# Nanobody mutations against a peptidylprolyl isomerase

The target is a eukaryotic peptidylprolyl isomerase: MGVAREVVQPGDGQNYPQPGDTITIHYDGYLYDESQFDSSRQRDAPFKAPIGVGKLIKGWDEAVPQMSVGEKAILTVTGDYGYGASGFPELIPPHATLVFDVELIAIN

The starting nanobody, numbered sequentially along the chain, is: QLQLVESGGGLVQAGGSMRLSCAASRNIIGYAVGWHRQAPGKQRELVAKIKDDTTNYADSVKGRFTISRDNTKNTVYLQMNSLKVEDTAVYYCAAKQIPSPGDYWGQGTQVTVSS

Here is the predicted structure of the unmutated complex.
């Protein structure tokens, strides 16, 4: 199990992303030691991308389709479901477990 | 797909200055954008990186090189001052956005510093 999802605020329970849908998400990303490596909220710019089609790290492609619109969740993503041995230089060490505070704002 | 095109390279005398540009095909807000270089016989190395308002530099270029970004032009610049022969390399622009798994790379621009 490379990603765990803890629901903080339920969504509408009806509108779930399907593979290839464009999701709109705000997120804050943390290392397991709680240091923040990225935040769409600090940029005031939600992230948009296709979901479930290999365009995002595996943890997101697996967990986000389980979220309904309006949901806030904490995703804990093991290294192999994140950036693996490569990491993200200067931000994410190799093999790091990542914690994302995510909010699914919209689908398409 | 994000496409990156480097420009501004060429021949320059030691002690001189040069500015490289990395033009992106779309807006780069939220991307970490970096300049890398590869000298003959050497491994590619990160030279400078910018993400949001945070910049990082390799020790070998601190005080001489400055990375900057113009989001209205979707362009990242590398201003290179006090150039040395050892700065000779192909310079590549690369971009990465969390939570995407991969990098986007340009094709590179040659910088040659003559003594």
């Amino acid at each position: 199990m490379g990603v765990a999802r803890e629901v903080v605020q339920p969504g509408d329970g009806q509108n779930y992303p399907q593979p290839g849908d464009t999701i709109t998400i705000h997120y804050d990303g943390y290392l397991y030691d709680e240091s923040q490596f990225d935040s769409s909220r600090q940029r005031d710019a939600p992230f948009k991308a296709p979901i479930g089609v290999g365009k995002l790290i595996k943890g997101w492609d697996e967990a986000v389709p389980q979220m309904s619109v309006g949901e806030k969740a904490i995703l804990t993503v093991t290294g192999d479901y994140g950036y693996g041995a490569s990491g993200f230089p200067e931000l994410i060490p190799p093999h790091a477990t990542l914690v994302f505070d995510v909010e699914l704002i919209a689908i398409n | 797909q994000l496409q990156l095109v480097e420009s501004g390279g060429g021949l320059v005398q030691a002690g001189g200055s040069m500015r490289l540009s990395c033009a992106a095909s779309r807006n780069i807000i939220g991307y970490a954008v970096g300049w890398h270089r590869q000298a003959p016989g050497k491994q590619r190395e990160l030279v400078a990186k910018i993400k949001d308002d945070t910049t990082n530099y390799a020790d070998s270029v601190k005080g001489r090189f400055t990375i900057s970004r113009d989001n209205t032009k979707n362009t990242v610049y590398l201003q290179m001052n006090s150039l040395k022969v050892e700065d000779t390399a192909v310079y590549y622009c690369a971009a990465k956005q969390i939570p995407s798994p991969g990098d986007y790379w340009g094709q590179g621009t040659q910088v040659t510093v003559s003594s």

All structures and binding effects here are computed rather than measured, and may be mistaken.

## D52Y/I98L

Binder D52, in CDR2, forms a salt bridge with target R43. Binder I98, in CDR3, rests against target F37, D38 and F88, and its backbone hydrogen-bonds to target Y27. D52Y/I98L gives a much worse predicted binder. No reliable pose emerges. Losing the salt bridge may contribute, but the two effects cannot be separated.

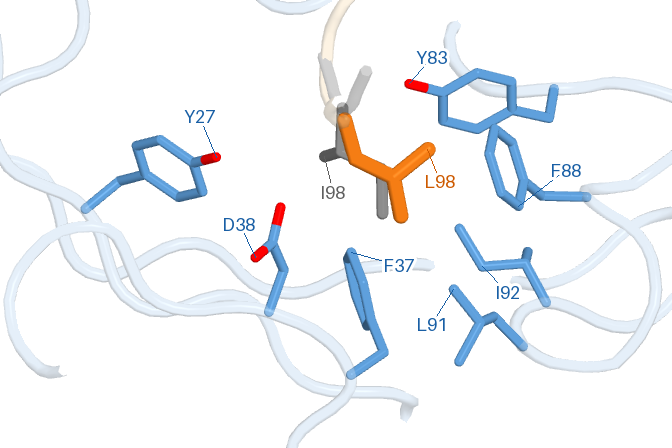
I98L near target F37, D38 and F88, with the old side chain gray, the new one orange and target residues blue. Dashes in these pictures mark polar contacts in a single prediction; the discussion ignores those that don't recur across predictions.

## G30S/I98F

Binder G30, in CDR1, only grazes target R43, while I98 lies against target F37, D38 and F88. With G30S/I98F, binding is expected to stay about level with the reference, the best design so far, which remains the starting nanobody. S30 settles against target R43, and F98 also reaches target Y83, L91 and I92. The pocket seems to accommodate a ring, though the extra contacts bring no net gain.

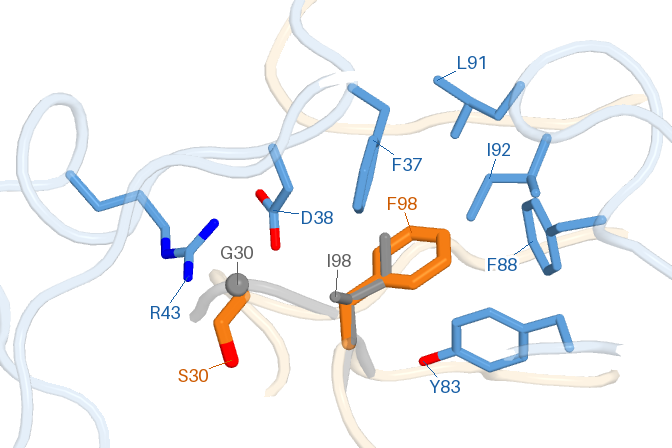
I98F and G30S with target F37, R43, Y83 and F88.

## G30K

Lysine replaces the binder glycine at the edge of target R43. Under G30K, predicted affinity goes down sharply. The mutant cannot be placed with confidence; a long, positive side chain may crowd or repel the arginine.

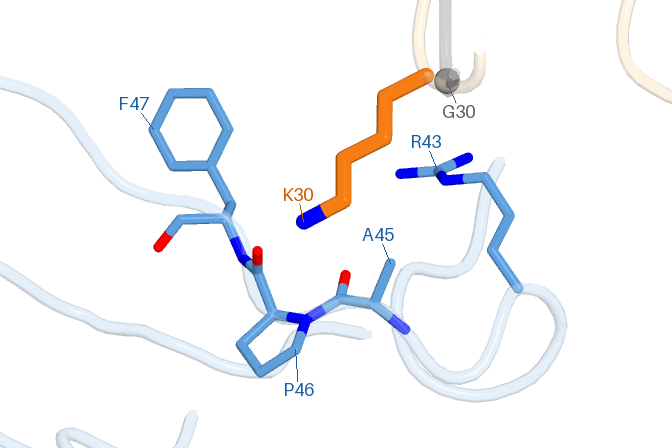
G30K laid onto the earlier design's pose, near target R43, A45 and F47.

## Q97L

Binder Q97, in CDR3, leans on target F47. Q97L makes a far worse binder in the prediction. Its pose is uncertain. Although leucine generally suits an aromatic neighbor, this position may need a polar tip.

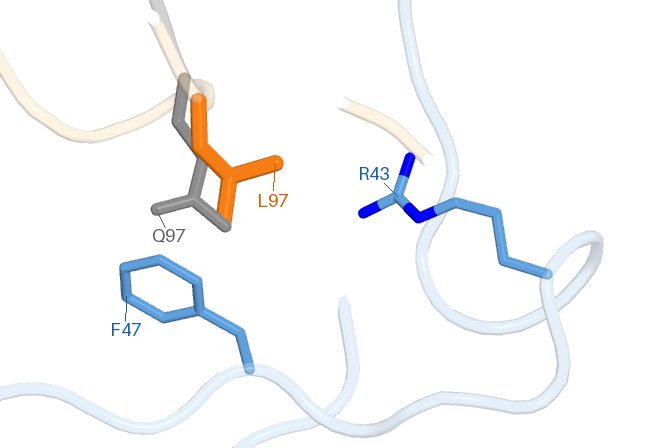
Q97L beside target R43 and F47.

## G30Y/I98V/P101K

Binder G30 skims target R43, I98 meets target F37, D38 and F88, and P101, in CDR3, touches target L56. Once all three are mutated, binding is expected to decrease relative to the reference. Without a dependable pose, the loss cannot be traced to any one mutation.

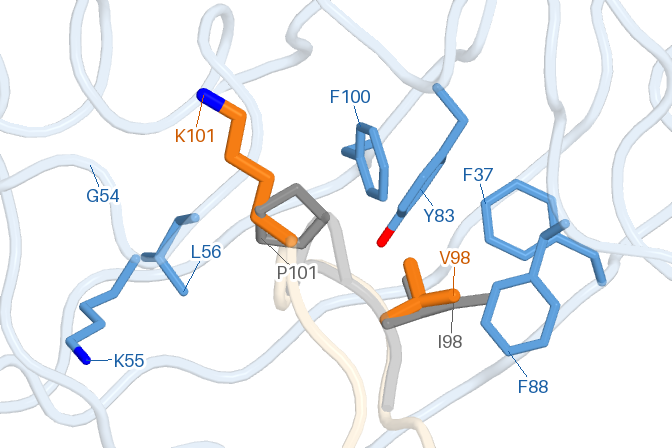
I98V and P101K among target F37, K55, L56 and F88.

## K51S

Binder K51, in CDR2, forms a salt bridge with target D38, touches target L91 and sits near the like charge of target R43. Under K51S, computed affinity falls steeply. No convincing pose is found. Serine is probably too short to reach either of lysine's partners.

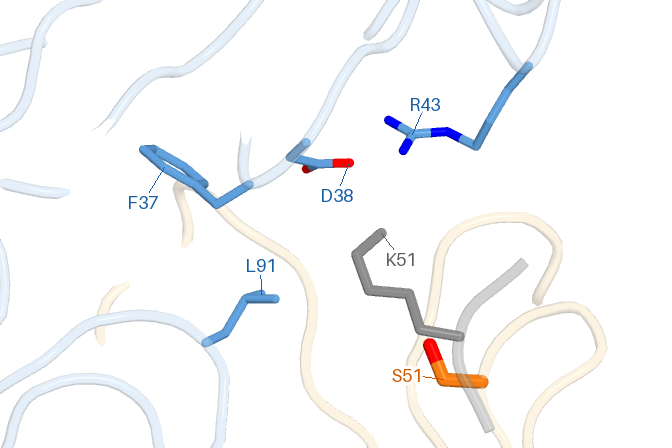
K51S with target D38, R43 and L91.

## I98L

This mutant changes only the binder isoleucine lying against target F37, D38 and F88. The result is a worse predicted binder, with no settled pose. Leucine is just as large but branches differently, so shape probably matters. The loss is milder than with D52Y/I98L, suggesting that D52Y carries its own cost.

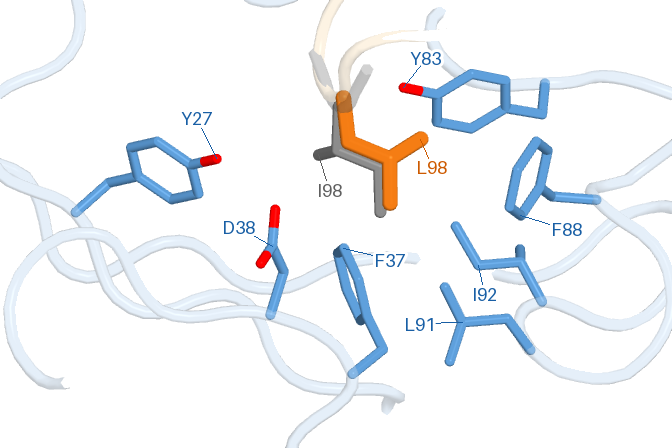
I98L among target Y27, F37, D38 and F88.

## P101K

Binder P101, which touches target L56, now changes alone. With P101K, binding is expected to increase, and this mutant becomes the reference. K101 lies along target K55, L56 and I57 and makes a backbone-to-backbone hydrogen bond with K55; binder I98 also gains contact with target Y83. Proline lacks an amide hydrogen and restricts the loop, so the benefit may come from the backbone more than the charge. In the earlier triple mutant, the other mutations apparently mask it.

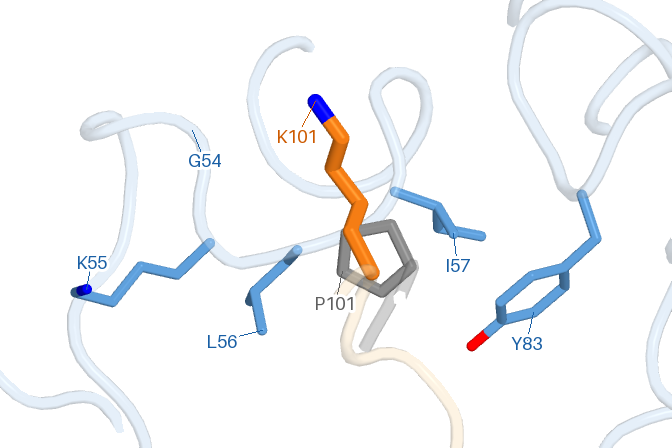
P101K alongside target K55, L56 and I57.

## A32W/K96I

Binder A32, in CDR1, touches target F88, and K96, in CDR3, lies against target Y83 and F88. A32W/K96I yields a worse binder as modelled. W32 meets target L91 instead, I96 keeps only F88, and binder D52 loses its salt bridge with target R43. The bulky tryptophan may displace CDR2, though neither mutation is tested alone.

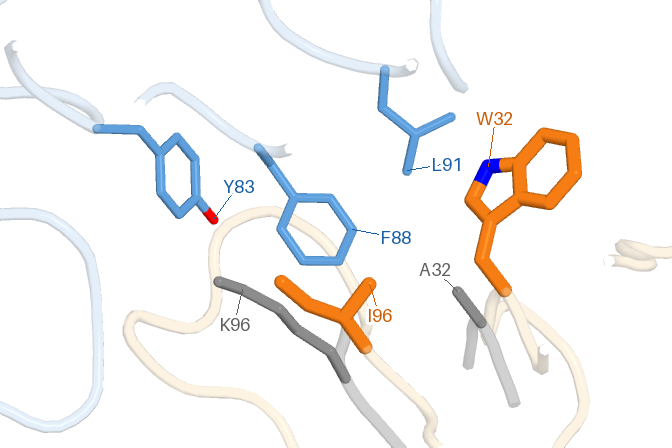
K96I and A32W near target Y83, F88 and L91.

## P99F

Binder P99, in CDR3, nestles among target F47, I57 and W60, with a backbone hydrogen bond to I57. Under P99F, predicted affinity drops a long way. There is no trustworthy pose. Phenylalanine probably overfills the pocket or gives up a turn that proline holds in shape.

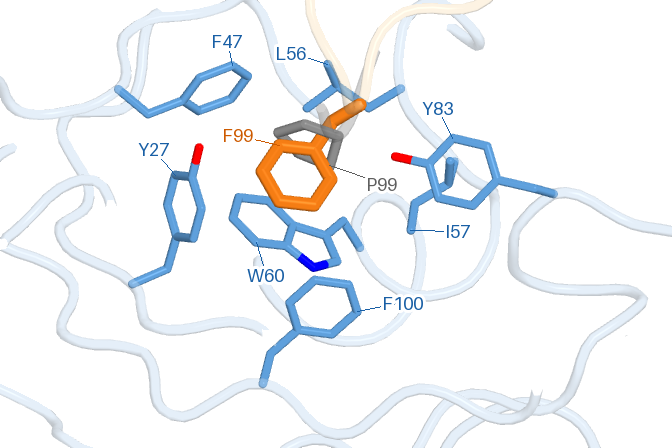
P99F surrounded by target Y27, F47, I57 and W60.

## K51H/K96R/Q97E

Binder K51 pairs with target D38 close to target R43, K96 contacts target Y83 and F88, and Q97 contacts target F47. With these three mutations, binding is expected to rise, and all join the reference. H51 keeps lysine's contact with target L91 but not the salt bridge, while R96 and E97 retain their predecessors' partners. Less positive charge near target R43 may help, but the contacts do not single out a cause.

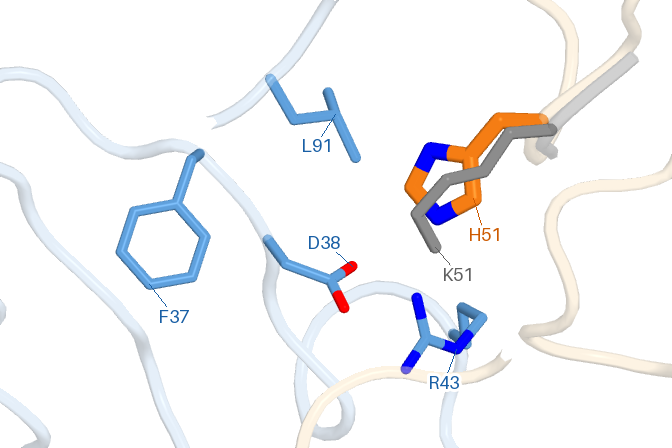
K51H with target F37, D38, R43 and L91.

## D52W/K101G

Binder D52 pairs with target R43, while K101 bonds to the backbone of target K55 and touches target L56 and I57. D52W/K101G is predicted to be a much poorer binder. Its placement is unresolved. Both the lost charge pair and a looser CDR3 could contribute.

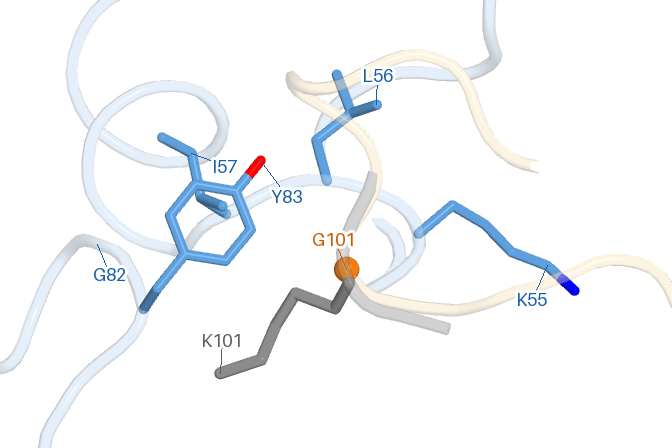
K101G beside target K55, L56 and I57.

## G30N/I98L/S100R

Binder G30 brushes target R43, and the backbones of I98 and S100 hydrogen-bond to target Y27 and Y83, respectively. For this mutant, binding is expected to remain roughly level, so the reference stays. N30 hydrogen-bonds to target R43 and the A45 backbone, and the L98 backbone bonds to target Y83. R100 touches target F47 and bonds to the target K48 backbone. These additions may offset the cost of I98L seen alone.

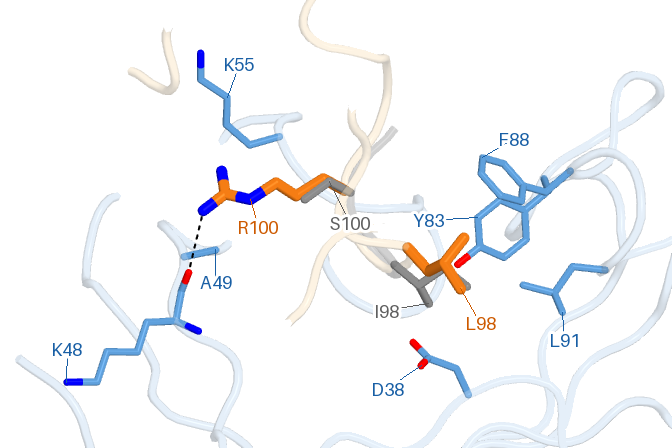
I98L and S100R with target D38, K48, Y83 and F88.

## G30A/H51K/S100L

Binder G30 scarcely reaches target R43, H51 rests on target L91, and the S100 backbone bonds to target Y83. Under G30A/H51K/S100L, modelled affinity goes down. A30 contacts target R43, and L100 contacts target F47 and L56. K51 regains the salt bridge with target D38, but again puts a positive charge near R43. That repulsion is one possible cause among the three changes.

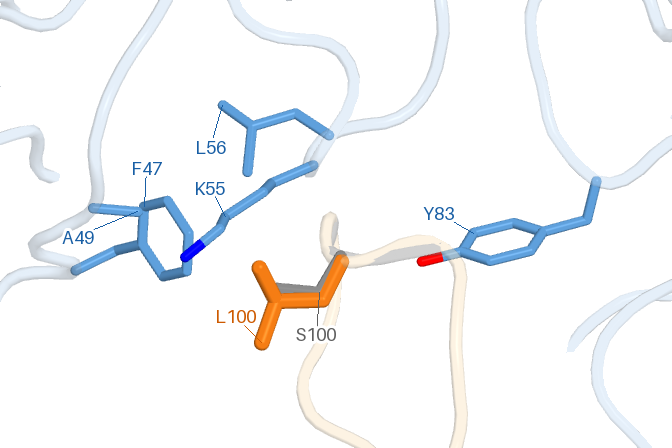
S100L near target F47, L56 and Y83.

## D52W

Binder D52 forms its salt bridge with target R43 despite lying near the negative target D38. D52W alone makes a far worse predicted binder. No firm pose results. The charge pair probably outweighs any repulsion, and a large ring may fit poorly here, consistent with the mutant carrying D52Y.

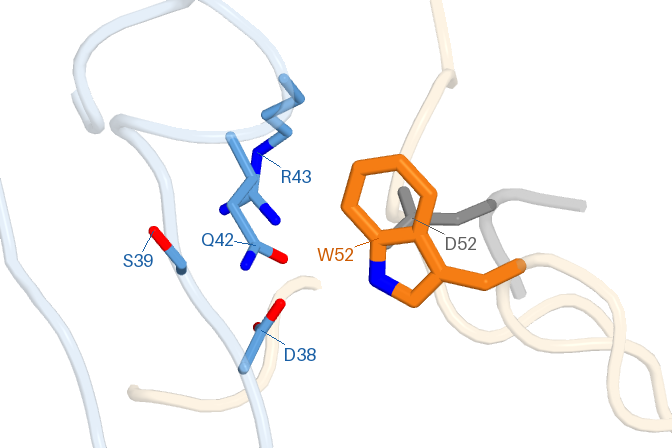
D52W next to target D38, Q42 and R43.

## G30S/G102D

Binder G30 hardly meets target R43, and G102, in CDR3, has no lasting target contact. With G30S/G102D, binding is expected to strengthen, and both mutations enter the reference. S30 rests on target R43, and D102 forms a salt bridge with target K55. Binder S100 and K101 gain hydrogen bonds to the target backbone at K55 and G54, respectively. The new charge pair plausibly anchors this end of the loop, although S30 may share the credit.

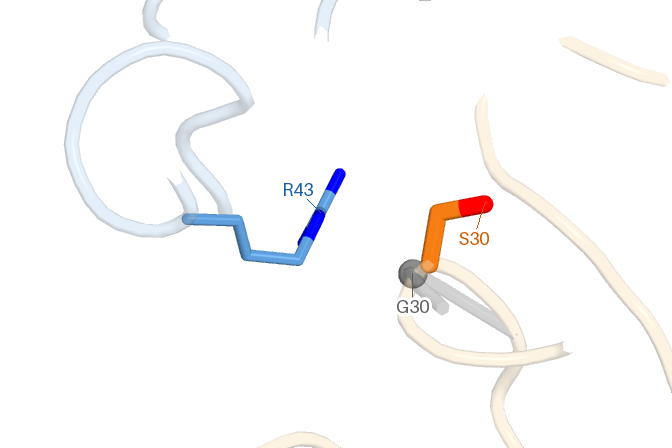
G30S beside target R43.

## H51L/R96I/E97Y

In this reference, binder H51 hydrogen-bonds to target D38 and touches target L91, R96 lies on target F88, and E97 on target F47. Under H51L/R96I/E97Y, predicted affinity falls heavily. The new side chains keep those neighbors, but L51 cannot make the hydrogen bond, and binder K49 loses its bond to the target P89 backbone. New contacts, including a bond from Y97 to the target K48 backbone, apparently cannot make up for the polar groups removed.

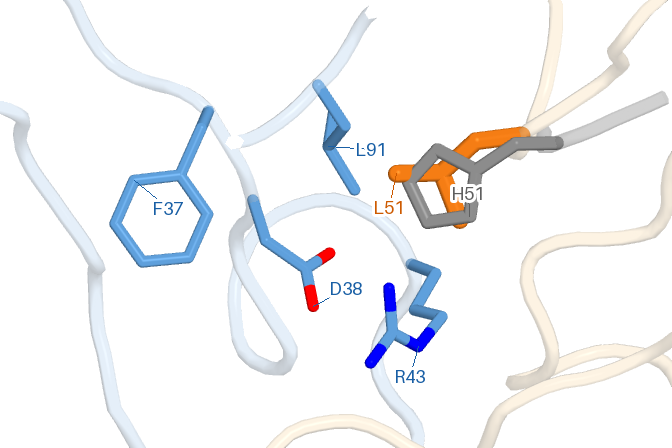
H51L among target F37, D38, R43 and L91.

## S30T/K49G/D102Y

Binder S30 touches target R43, K49 in CDR2 bonds to the target P89 backbone, and D102 pairs with target K55. Together the mutations give a much weaker computed binder. T30 makes only glancing contact, G49 has no stable partner, and Y102 lies against K55 with no salt bridge. Removing two polar anchors at once is the likely cost.

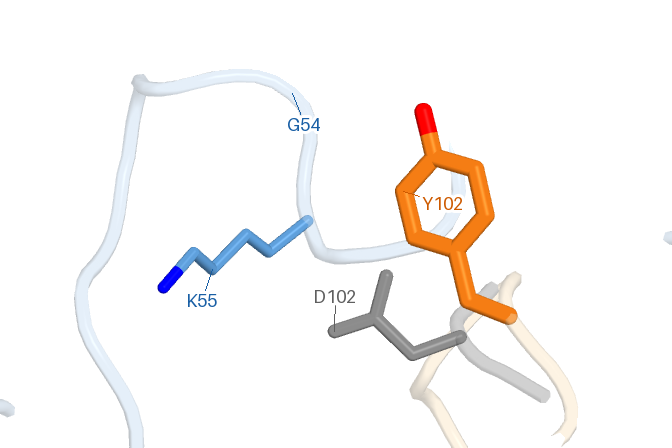
D102Y by target G54 and K55.

## E97M

Binder E97 sits against target F47. With E97M, binding is expected to fall far below that of the reference. M97 still touches F47, but binder I98 no longer nestles against target Y27, and hydrogen bonds from P99 to target Y83 and from S100 to target K55 disappear. Taken with Q97L, this suggests that a polar residue here helps seat CDR3.

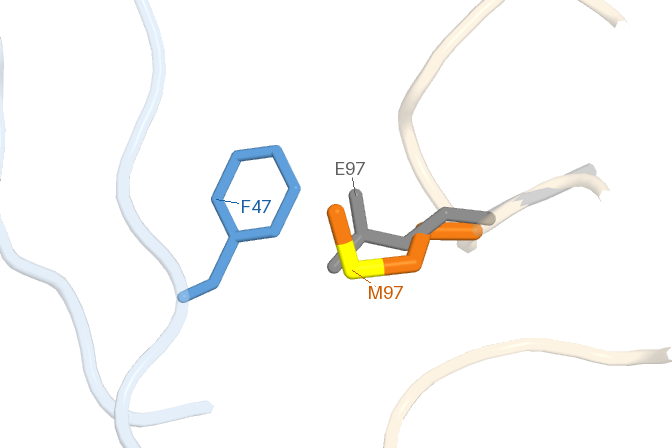
E97M against target F47.

## The design with G30S/K51H/K96R/Q97E/P101K/G102D

The best design overall has a confidently modelled interface and is predicted to bind far better than the start: QLQLVESGGGLVQAGGSMRLSCAASRNIISYAVGWHRQAPGKQRELVAKIHDDTTNYADSVKGRFTISRDNTKNTVYLQMNSLKVEDTAVYYCAAREIPSKDDYWGQGTQVTVSS

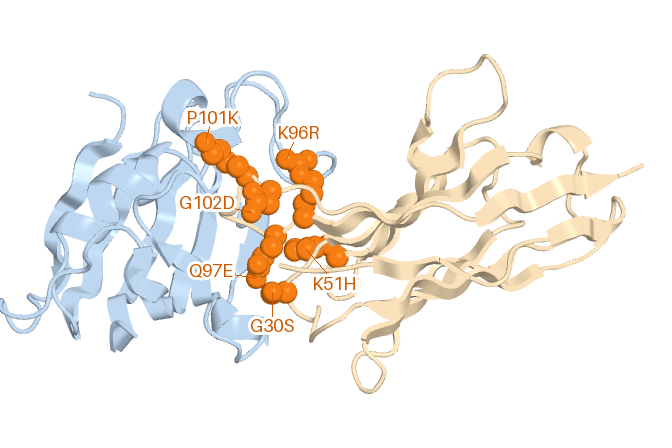
The whole final complex, with the target pale blue, the binder pale orange and side chains that differ from the start as orange spheres.

The predictions favor a CDR3 that fits the target's aromatic pocket closely. Binder P99 sits among target F47, I57 and W60, and I98 against target F37 and F88, where phenylalanine also appears tolerated. Binder position 97 does best with glutamate or glutamine. Lysine is preferred to proline at binder 101, bonding to the target backbone, and the neighboring D102 complements target K55.

Around that core, the favored binder has D52 paired with target R43, H51 bonded to target D38, K49 bonded to target P89, A32 and R96 on target F88, and a small polar residue at 30. Apart from D52, these choices rest largely on combined mutations.

The predictions argue against hydrophobic replacements at binder 97, large aromatic rings at 52 or 99, lysine at 30, serine at 51 and leucine alone at 98. They do not reliably reward extra contacts, especially when a salt bridge or hydrogen bond is lost in exchange.